The starting design was a nanobody (VHH) of 124 residues, modelled against a DUF3221 domain-containing protein from Paenibacillus. Numbering is sequential along each chain, not an antibody scheme.

Target: MKIFALLLTVLLTFSGCSSMESEGGAQRTEIIGNVTAEQLLAREPGADIFQWEGLVYLNAEEIEWVQEEELEPGDLVGTIQQVYEQNRPFVDGMATVLPEGTEIYESKPHLGPILLAKKGDTYIKYLALIEG

Starting design: QVQLQQSGGGLVQAGGSLRLSCAASGRTSNTETMGWFRQAPGKEREFVGGIFWRFDSTTYADSVRGRFTISRDDAKATVYLQMNSLKPEDTAVYYCATSDSLIGIRNPEKYGIWGQGTQVTVSS

Folding the sequences together gives this model.
């Protein structure tokens, strides 16, 4: 009776250890080329992004090195055409947060991966997600 | 600030496996990517693979795709490089690095913090 109880206890504790195995649930998506809007939104559904000329631009307010750049609006490159809805492909001119009609500018001085979105009398920096 | 301590590595026969570790200490709140690079004698440092912390997504150099896998353990602030099916041409010093850039994950110039390096030697 005493030896049999010890064996049952050991078997029950092993069940807990195997349930902590993360191999089946921890597969990471591989990105080939630039991050797509669909890949980003799968991980961060509330992300503030838009797509422009085939590149995904992310709100850079939390990205310190971008915020340290002293940039002003340059040339107008276009406007947000539509707001994203989940049952559609993500296309150029589509945004998740920026409203339709939002003006998008190049940076001045020109810093290639950064565009500026106009919000009232201020501008929000967006960073193109370029793998490099 | 952030410091990277590498471990793992060593000598292994071709076809074998090794697991490299890269443990971060200090404040990591600005880290956007962690990358693995390698440098063989007389060659330039080359990209092996990397992880976007924000997206929990990986990318690999063509030469290692399908053989190497990057994983992370957030509780230990550690990134791993599992290297399988090792070849003699994988022989190099391996470096981990971190970047706040979010862009240019393959570009070593985007990385500000580097580990000390770990030798991997694959014998035929």
């Amino acid at each position: 009776m005493k030896i049999f109880a010890l064996l049952l206890t050991v078997l029950l504790t092993f069940s807990g250890c195997s349930s902590m195995e993360s191999e089946g649930g921890a597969q990471r998506t591989e990105i080939i080329g630039n991050v797509t809007a669909e890949q980003l939104l799968a991980r961060e559904p509330g992300a503030d992004i838009f797509q422009w000329e085939g590149l995904v631009y992310l709100n850079a307010e939390e990205i310190e090195w971008v915020q340290e750049e002293e940039l002003e609006p340059g040339d107008l490159v276009g406007t947000i055409q539509q707001v994203y809805e989940q049952n559609r492909p993500f296309v150029d001119g589509m945004a998740t947060v920026l409203p339709e009609g939002t003006e998008i500018y190049e940076s001045k001085p020109h810093l290639g991966p950064i565009l500026l979105a106009k919000k009232g009398d201020t501008y929000i920096k967006y960073l193109a997600l370029i793998e490099g | 600030q952030v410091q990277l301590q590498q471990s793992g590595g060593g000598l292994v026969q071709a076809g074998g496996s090794l697991r490299l570790s890269c443990a971060a200490s200090g404040r990591t709140s600005n880290t956007e990517t962690m990358g693995w690079f390698r440098q063989a004698p007389g060659k330039e440092r080359e990209f092996v693979g990397g992880i976007f912390w924000r997206f929990d997504s990986t990318t690999y150099a063509d030469s290692v795709r399908g053989r190497f896998t990057i994983s992370r353990d957030d509780a230990k602030a550690t990134v791993y490089l599992q290297m399988n099916s090792l070849k003699p041409e994988d022989t190099a010093v391996y470096y981990c690095a971190t970047s706040d850039s979010l862009i240019g994950i393959r570009n070593p110039e985007k990385y500000g913090i580097w580990g000390q390096g770990t030798q991997v030697t694959v014998s035929s």

The nanobody sat on the target mainly through CDR2 and CDR3. In CDR2, Thr58 paired its backbone with target Thr29 and Ile31, Phe55 lay against target Val35, Leu40 and Leu129, and Arg54 and Asp56 formed salt bridges. In CDR3, Leu102 and Ile103 covered a hydrophobic patch around target Leu127 and Leu129, while Gly104 through Arg106 ran alongside target Ile130 and Glu131.

All structures and binding outcomes here were computed, and none was measured. Each design was compared with the best one so far, called the reference.

## Design 1: F55W and T59M

In CDR2, Phe55 touched target Val35, Leu40 and Leu129, and Thr59 hydrogen-bonded to target Glu131 and the Ile31 backbone. The predicted outcome of the pair was a gain in binding, and this design became the reference.

Trp55 gave up Val35 but kept the leucines, leaned on target Arg43 and added a hydrogen bond to target Glu44. Met59 traded hydrogen bonds for packing against Ile31 and Glu131. Binder Arg54 lost some packing, and Ile105 lost its backbone bond to Glu131. An indole, with its broad face and NH donor, plausibly suits a greasy patch with a charged rim, but neither edit can be credited alone.

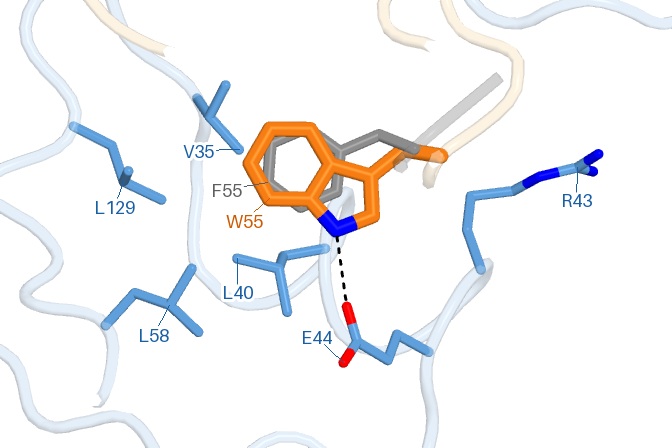
F55W near target Val35, Leu40, Arg43, Glu44 and Leu129, with the old side chain in gray, the new one in orange and target residues in blue. Only one of the repeated predictions is pictured each time, with dashes for its possible hydrogen bonds; a bond that most other predictions lack is treated as absent in the text.

## Design 2: R106N

Arg106 in CDR3 only grazed target Glu131 and Gly132 in the reference. For the R106N variant, predicted affinity fell sharply.

No reliable pose emerged. Losing a positive charge near Glu131 may have mattered, but such light contact hardly explains so large a drop.

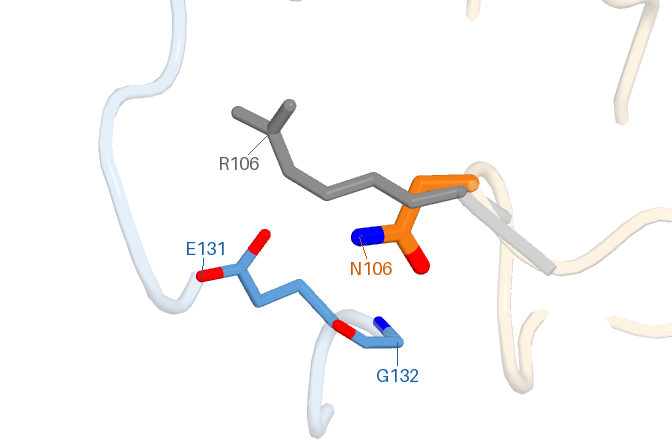
R106N laid onto the earlier design's pose, beside target Glu131 and Gly132.

## Design 3: T58N

Thr58 in CDR2 rested on target Arg28 and shared backbone hydrogen bonds with Thr29 and Ile31. After T58N, the binder was expected to hold the target far more loosely than the reference did.

Its placement became uncertain. Asparagine can make the same backbone bonds, but beta-branched threonine favors an extended chain more strongly and probably helped keep the pairing aligned.

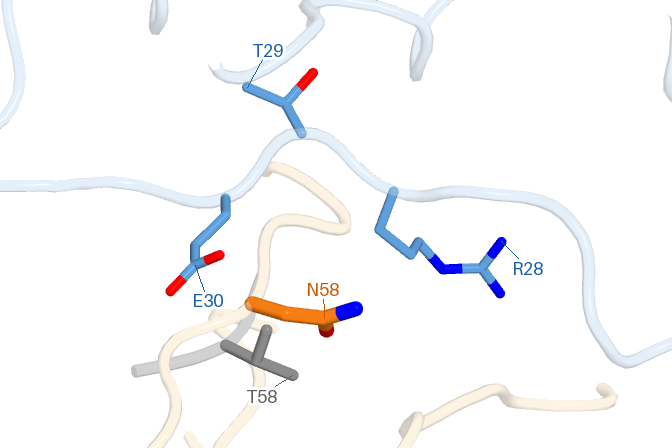
T58N near target Arg28, Thr29 and Glu30.

## Design 4: S57P

Ser57 in CDR2 lay against target Ile31. In the S57P variant, modelled recognition of the target was much poorer than in the reference.

The complex could not be modelled with confidence. Proline restricts the backbone and removes its NH, which likely distorted the stretch leading into binder Thr58.

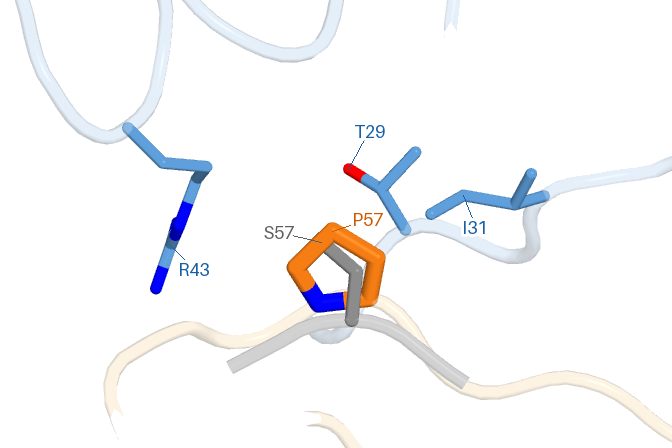
S57P laid onto the earlier design's pose, near target Thr29, Ile31 and Arg43.

## Design 5: R54Y and D56N

In CDR2, Arg54 formed a salt bridge with target Glu44, and Asp56 did so with target Arg28 and Arg43. As a result of these edits, a great deal of predicted affinity was lost.

There was no dependable pose to inspect. Both replacements were neutral, so lost charge pairing is a reasonable explanation, though this design could not separate their effects.

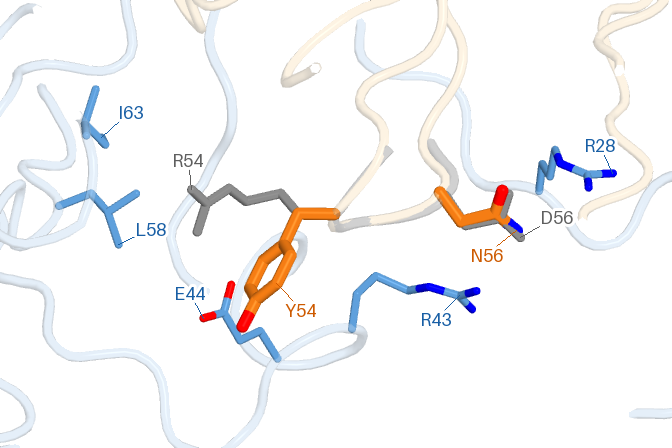
R54Y and D56N laid onto the earlier design's pose, near target Arg28, Arg43, Glu44 and Leu58.

## Design 6: D56G

Here Asp56, the partner of target Arg28 and Arg43, was changed alone. The binder bearing D56G was predicted to underperform the reference by a wide margin.

Again the binding mode was unresolved. Glycine may have loosened the loop, but it shared with asparagine the lack of a negative charge, suggesting that these arginines needed a carboxylate opposite them.

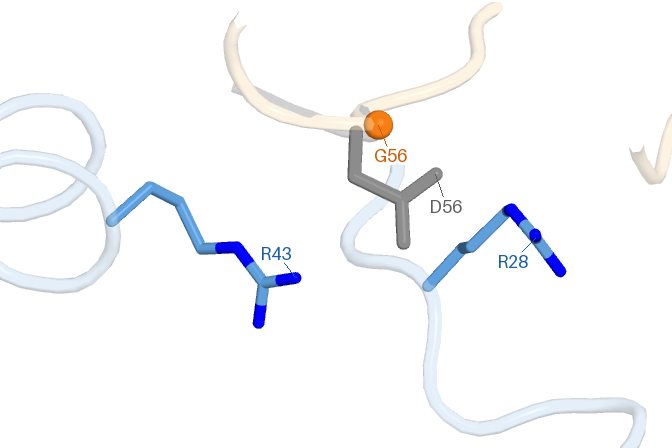
D56G laid onto the earlier design's pose, facing target Arg28 and Arg43.

## Design 7: I51G and G104P

Ile51 in CDR2 just brushed target Arg28, while Gly104 in CDR3 made a backbone hydrogen bond with target Ile130. The computed outcome of the pair was a loss of binding.

The binder shifted on the target. Gly51 made no lasting contact, and Pro104 rested on target Trp65 instead of bonding to Ile130. New contacts appeared, including binder Leu102 with target Ile63, but binder Asn30 lost its hydrogen bond to target Glu64, and binder Phe52 left Ile31. Proline could have spoiled the backbone pairing, or glycine could have removed support beneath CDR2.

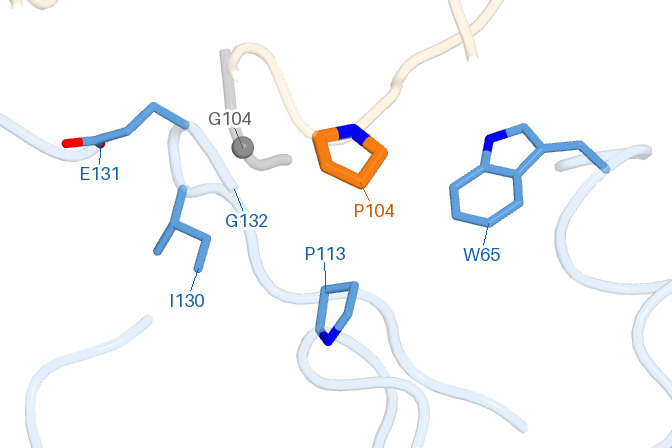
G104P near target Trp65, Pro113, Ile130 and Glu131.

## Design 8: M59V

Met59 in CDR2 lay across target Ile31 and Glu131. After M59V, the binder's predicted hold on the target was far weaker than the reference's.

No convincing pose was found. Valine probably offered neither the reach of methionine nor the hydrogen bonding of the original, similarly sized threonine.

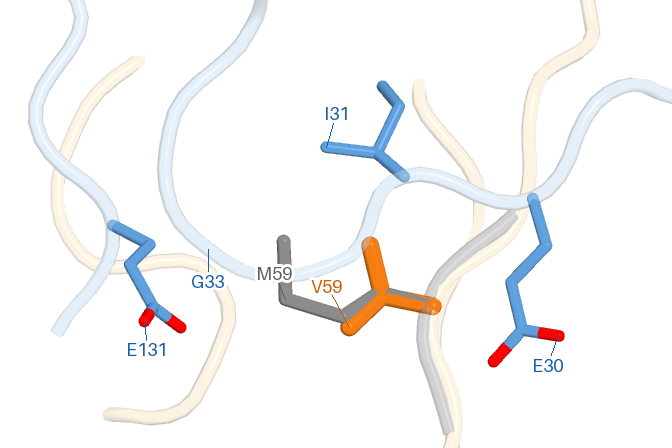
M59V laid onto the earlier design's pose, near target Glu30, Ile31, Gly33 and Glu131.

## Design 9: I51F and R54K

In CDR2, Ile51 had only marginal contact with target Arg28, and Arg54 was paired with target Glu44. For this double variant, predicted affinity fell below the reference's.

Phe51 settled against Arg28, Lys54 kept the salt bridge, and binder Ser57 picked up target Thr29. These contacts do not explain the decline, and either edit might have caused it.

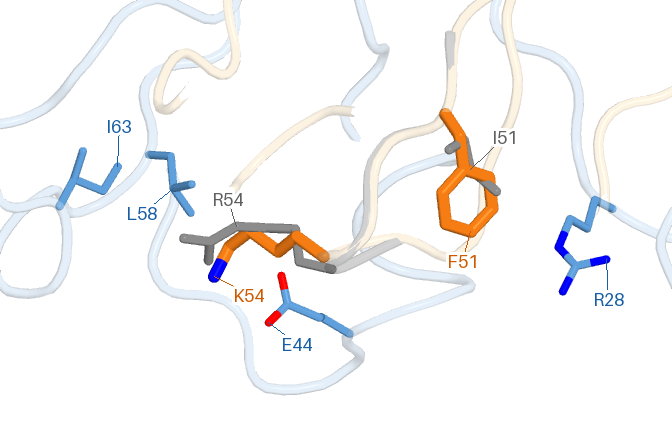
I51F and R54K near target Arg28, Glu44, Leu58 and Ile63.

## Design 10: F52W

Phe52 in CDR2 sat against target Ile31. In the F52W variant, predicted recognition improved, and this design became the reference.

Trp52 kept Ile31 and also reached target Glu131. The larger ring likely covered that surface better, although binder Gly104 lost its backbone bond to target Ile130 and framework Arg65 stopped packing on target Glu30.

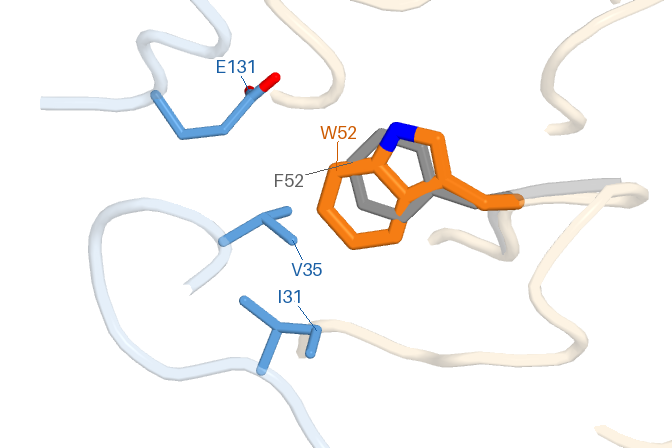
F52W near target Ile31, Val35 and Glu131.

## Design 11: R54K and R106K

Arg54 in CDR2 still bridged to target Glu44, and Arg106 in CDR3 skimmed target Glu131. As a result of the two lysine edits, much of the computed affinity was lost.

The model gave no trustworthy placement. Both charges were preserved, so arginine's length or its flat guanidinium group may have mattered. Lys54 had allowed a pose in design 9, which casts some suspicion on position 106 without isolating it.

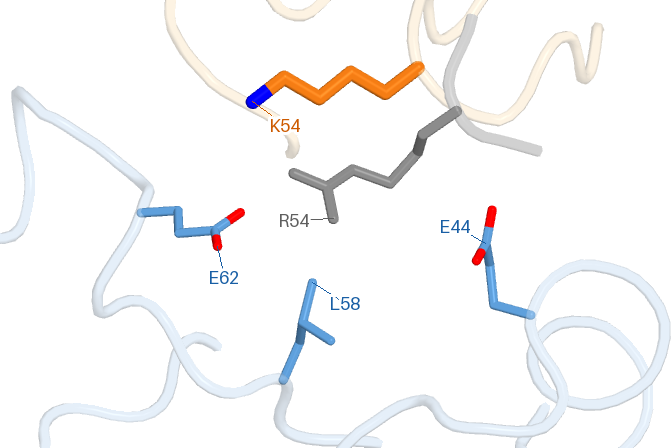
R54K near target Glu44, Leu58 and Glu62.

## Design 12: R106N

This edit was repeated on the reference containing Trp52, where Arg106 touched target Glu131 only lightly. The binder bearing R106N was predicted to perform far worse than the reference.

Its pose was again uncertain. Together with the lysine result, this hints that arginine supplied more than charge, perhaps support for CDR3, but the contacts do not show what.

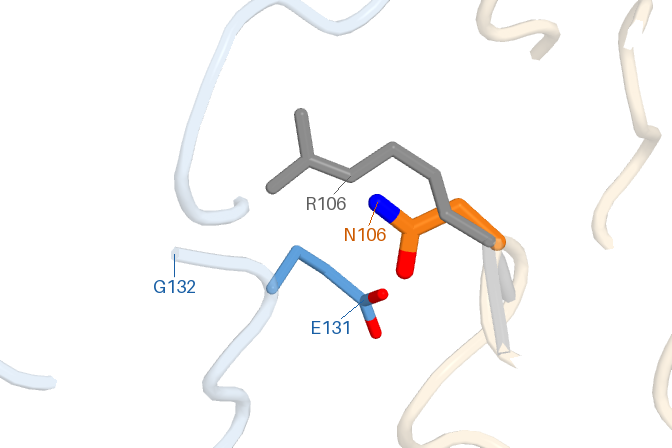
R106N laid onto the earlier design's pose, next to target Glu131 and Gly132.

## Design 13: S57F

Ser57 in CDR2 still touched only target Ile31. The predicted outcome of S57F was a gain in binding, making this design the reference.

Phe57 reached target Thr29, Ile31 and Val35 in the loop, and Gln39, Leu40 and Arg43 in the adjoining helix. Binder Trp55 gained target Leu58, while the salt bridge from binder Arg54 to target Glu44 disappeared. The ring apparently filled a hollow that serine left open, without imposing proline's backbone constraint.

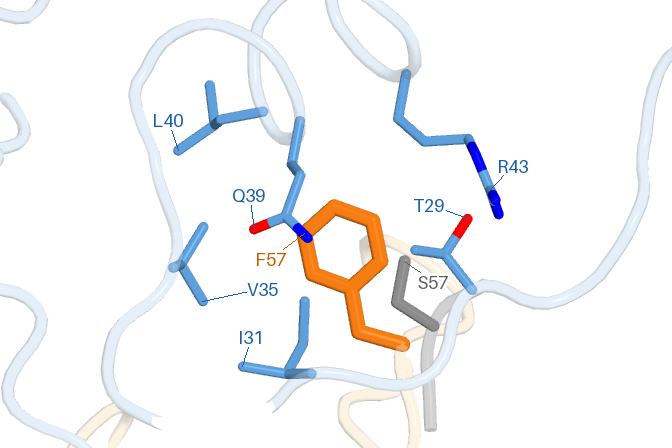
S57F among target Thr29, Ile31, Val35, Gln39, Leu40 and Arg43.

## Design 14: L102F

Leu102 in CDR3 nestled against target Leu127 and Leu129. For the L102F variant, predicted affinity fell steeply.

No pose could be assigned confidently. Phenylalanine kept the hydrophobic character, so its larger, rigid ring may simply not have fitted.

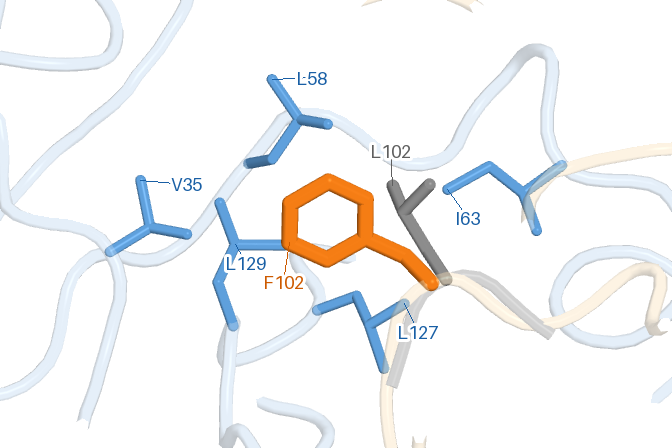
L102F laid onto the earlier design's pose, near target Leu58, Ile63, Leu127 and Leu129.

## Design 15: L102N

The same Leu102, against target Leu127 and Leu129, was next given a polar replacement. After L102N, the binder was expected to hold on much more loosely than the reference.

Asn102 made only glancing contact with target Ile63, Leu129 and Ile130, and binder Asp100 lost its backbone hydrogen bond to target Trp65. The return of binder Arg54's salt bridge and new CDR3 contacts with target Ile130 and Glu131 did not compensate. With phenylalanine also faring badly, this spot seemed to need both leucine's shape and its nonpolar surface.

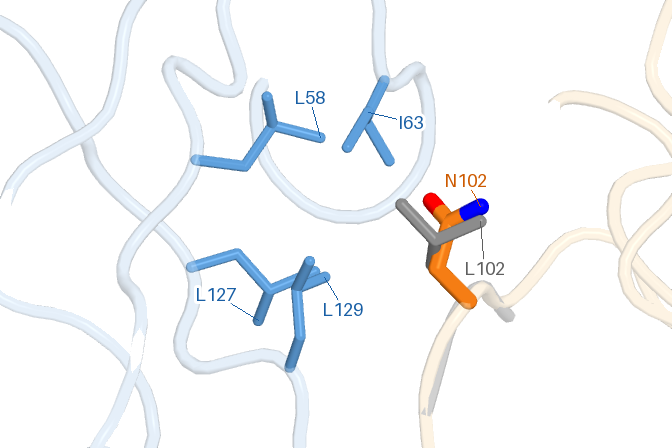
L102N near target Leu58, Ile63, Leu127 and Leu129.

## Design 16: I51Q

Ile51 in CDR2 remained at the fringe of the interface, by target Arg28. In the I51Q variant, modelled recognition was poorer than in the reference.

Gln51 touched Arg28 just as lightly, but binder Ile103 lost its packing on target Leu129. The effect was probably indirect. Isoleucine here usually packs into the nanobody's own fold, a role that would also fit the declines in the paired designs with glycine and phenylalanine.

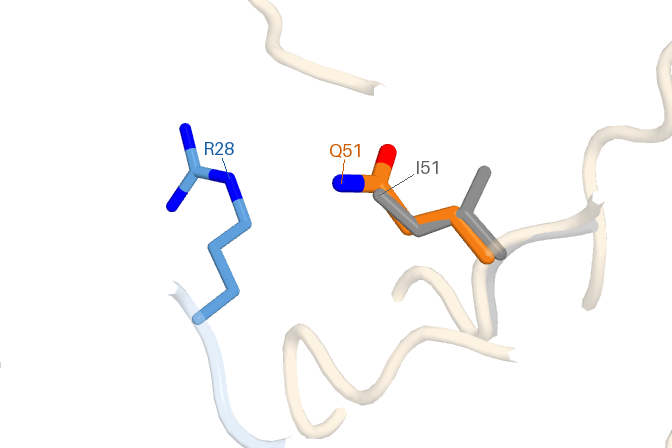
I51Q beside target Arg28.

## What this target wants from a binder

The best was design 13, carrying F52W, F55W, S57F and T59M. It had a confidently modelled interface and was predicted to bind far better than the starting design.

Final design: QVQLQQSGGGLVQAGGSLRLSCAASGRTSNTETMGWFRQAPGKEREFVGGIWWRWDFTMYADSVRGRFTISRDDAKATVYLQMNSLKPEDTAVYYCATSDSLIGIRNPEKYGIWGQGTQVTVSS

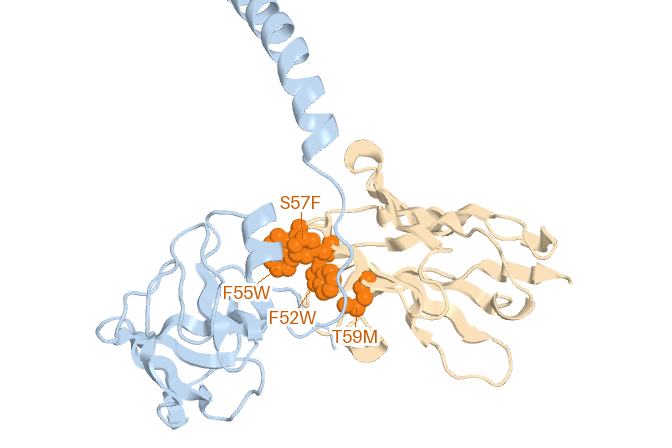
The whole final complex, with the target in pale blue, the binder in pale orange and side chains that differ from the start as orange spheres.

The predictions favor large hydrophobic side chains in CDR2: Trp52 on target Ile31, and Phe57 in the hollow bounded by target Ile31, Val35, Leu40 and Arg43. Trp55 against target Leu40, Leu58 and Leu129 and the long Met59 across target Ile31 and Glu131 also belong, though they were introduced only as a pair. Between these, the models prefer an acidic Asp56 facing target Arg28, and Thr58 to pair its backbone with target Thr29 and Ile31.

In CDR3, they favor leucine at 102 against target Leu127 and Leu129, beside Ile103, which was never varied. Arg106 and Ile51 are worth keeping despite their modest contacts. The case for Arg54 and Gly104 is weaker, since neither was changed alone.

The predictions argue against neutralizing Asp56, putting proline at 57, asparagine at 58 or valine at 59, and making 102 aromatic or polar. Added bulk was favored where the target had room for it, and even conservative swaps elsewhere could be costly.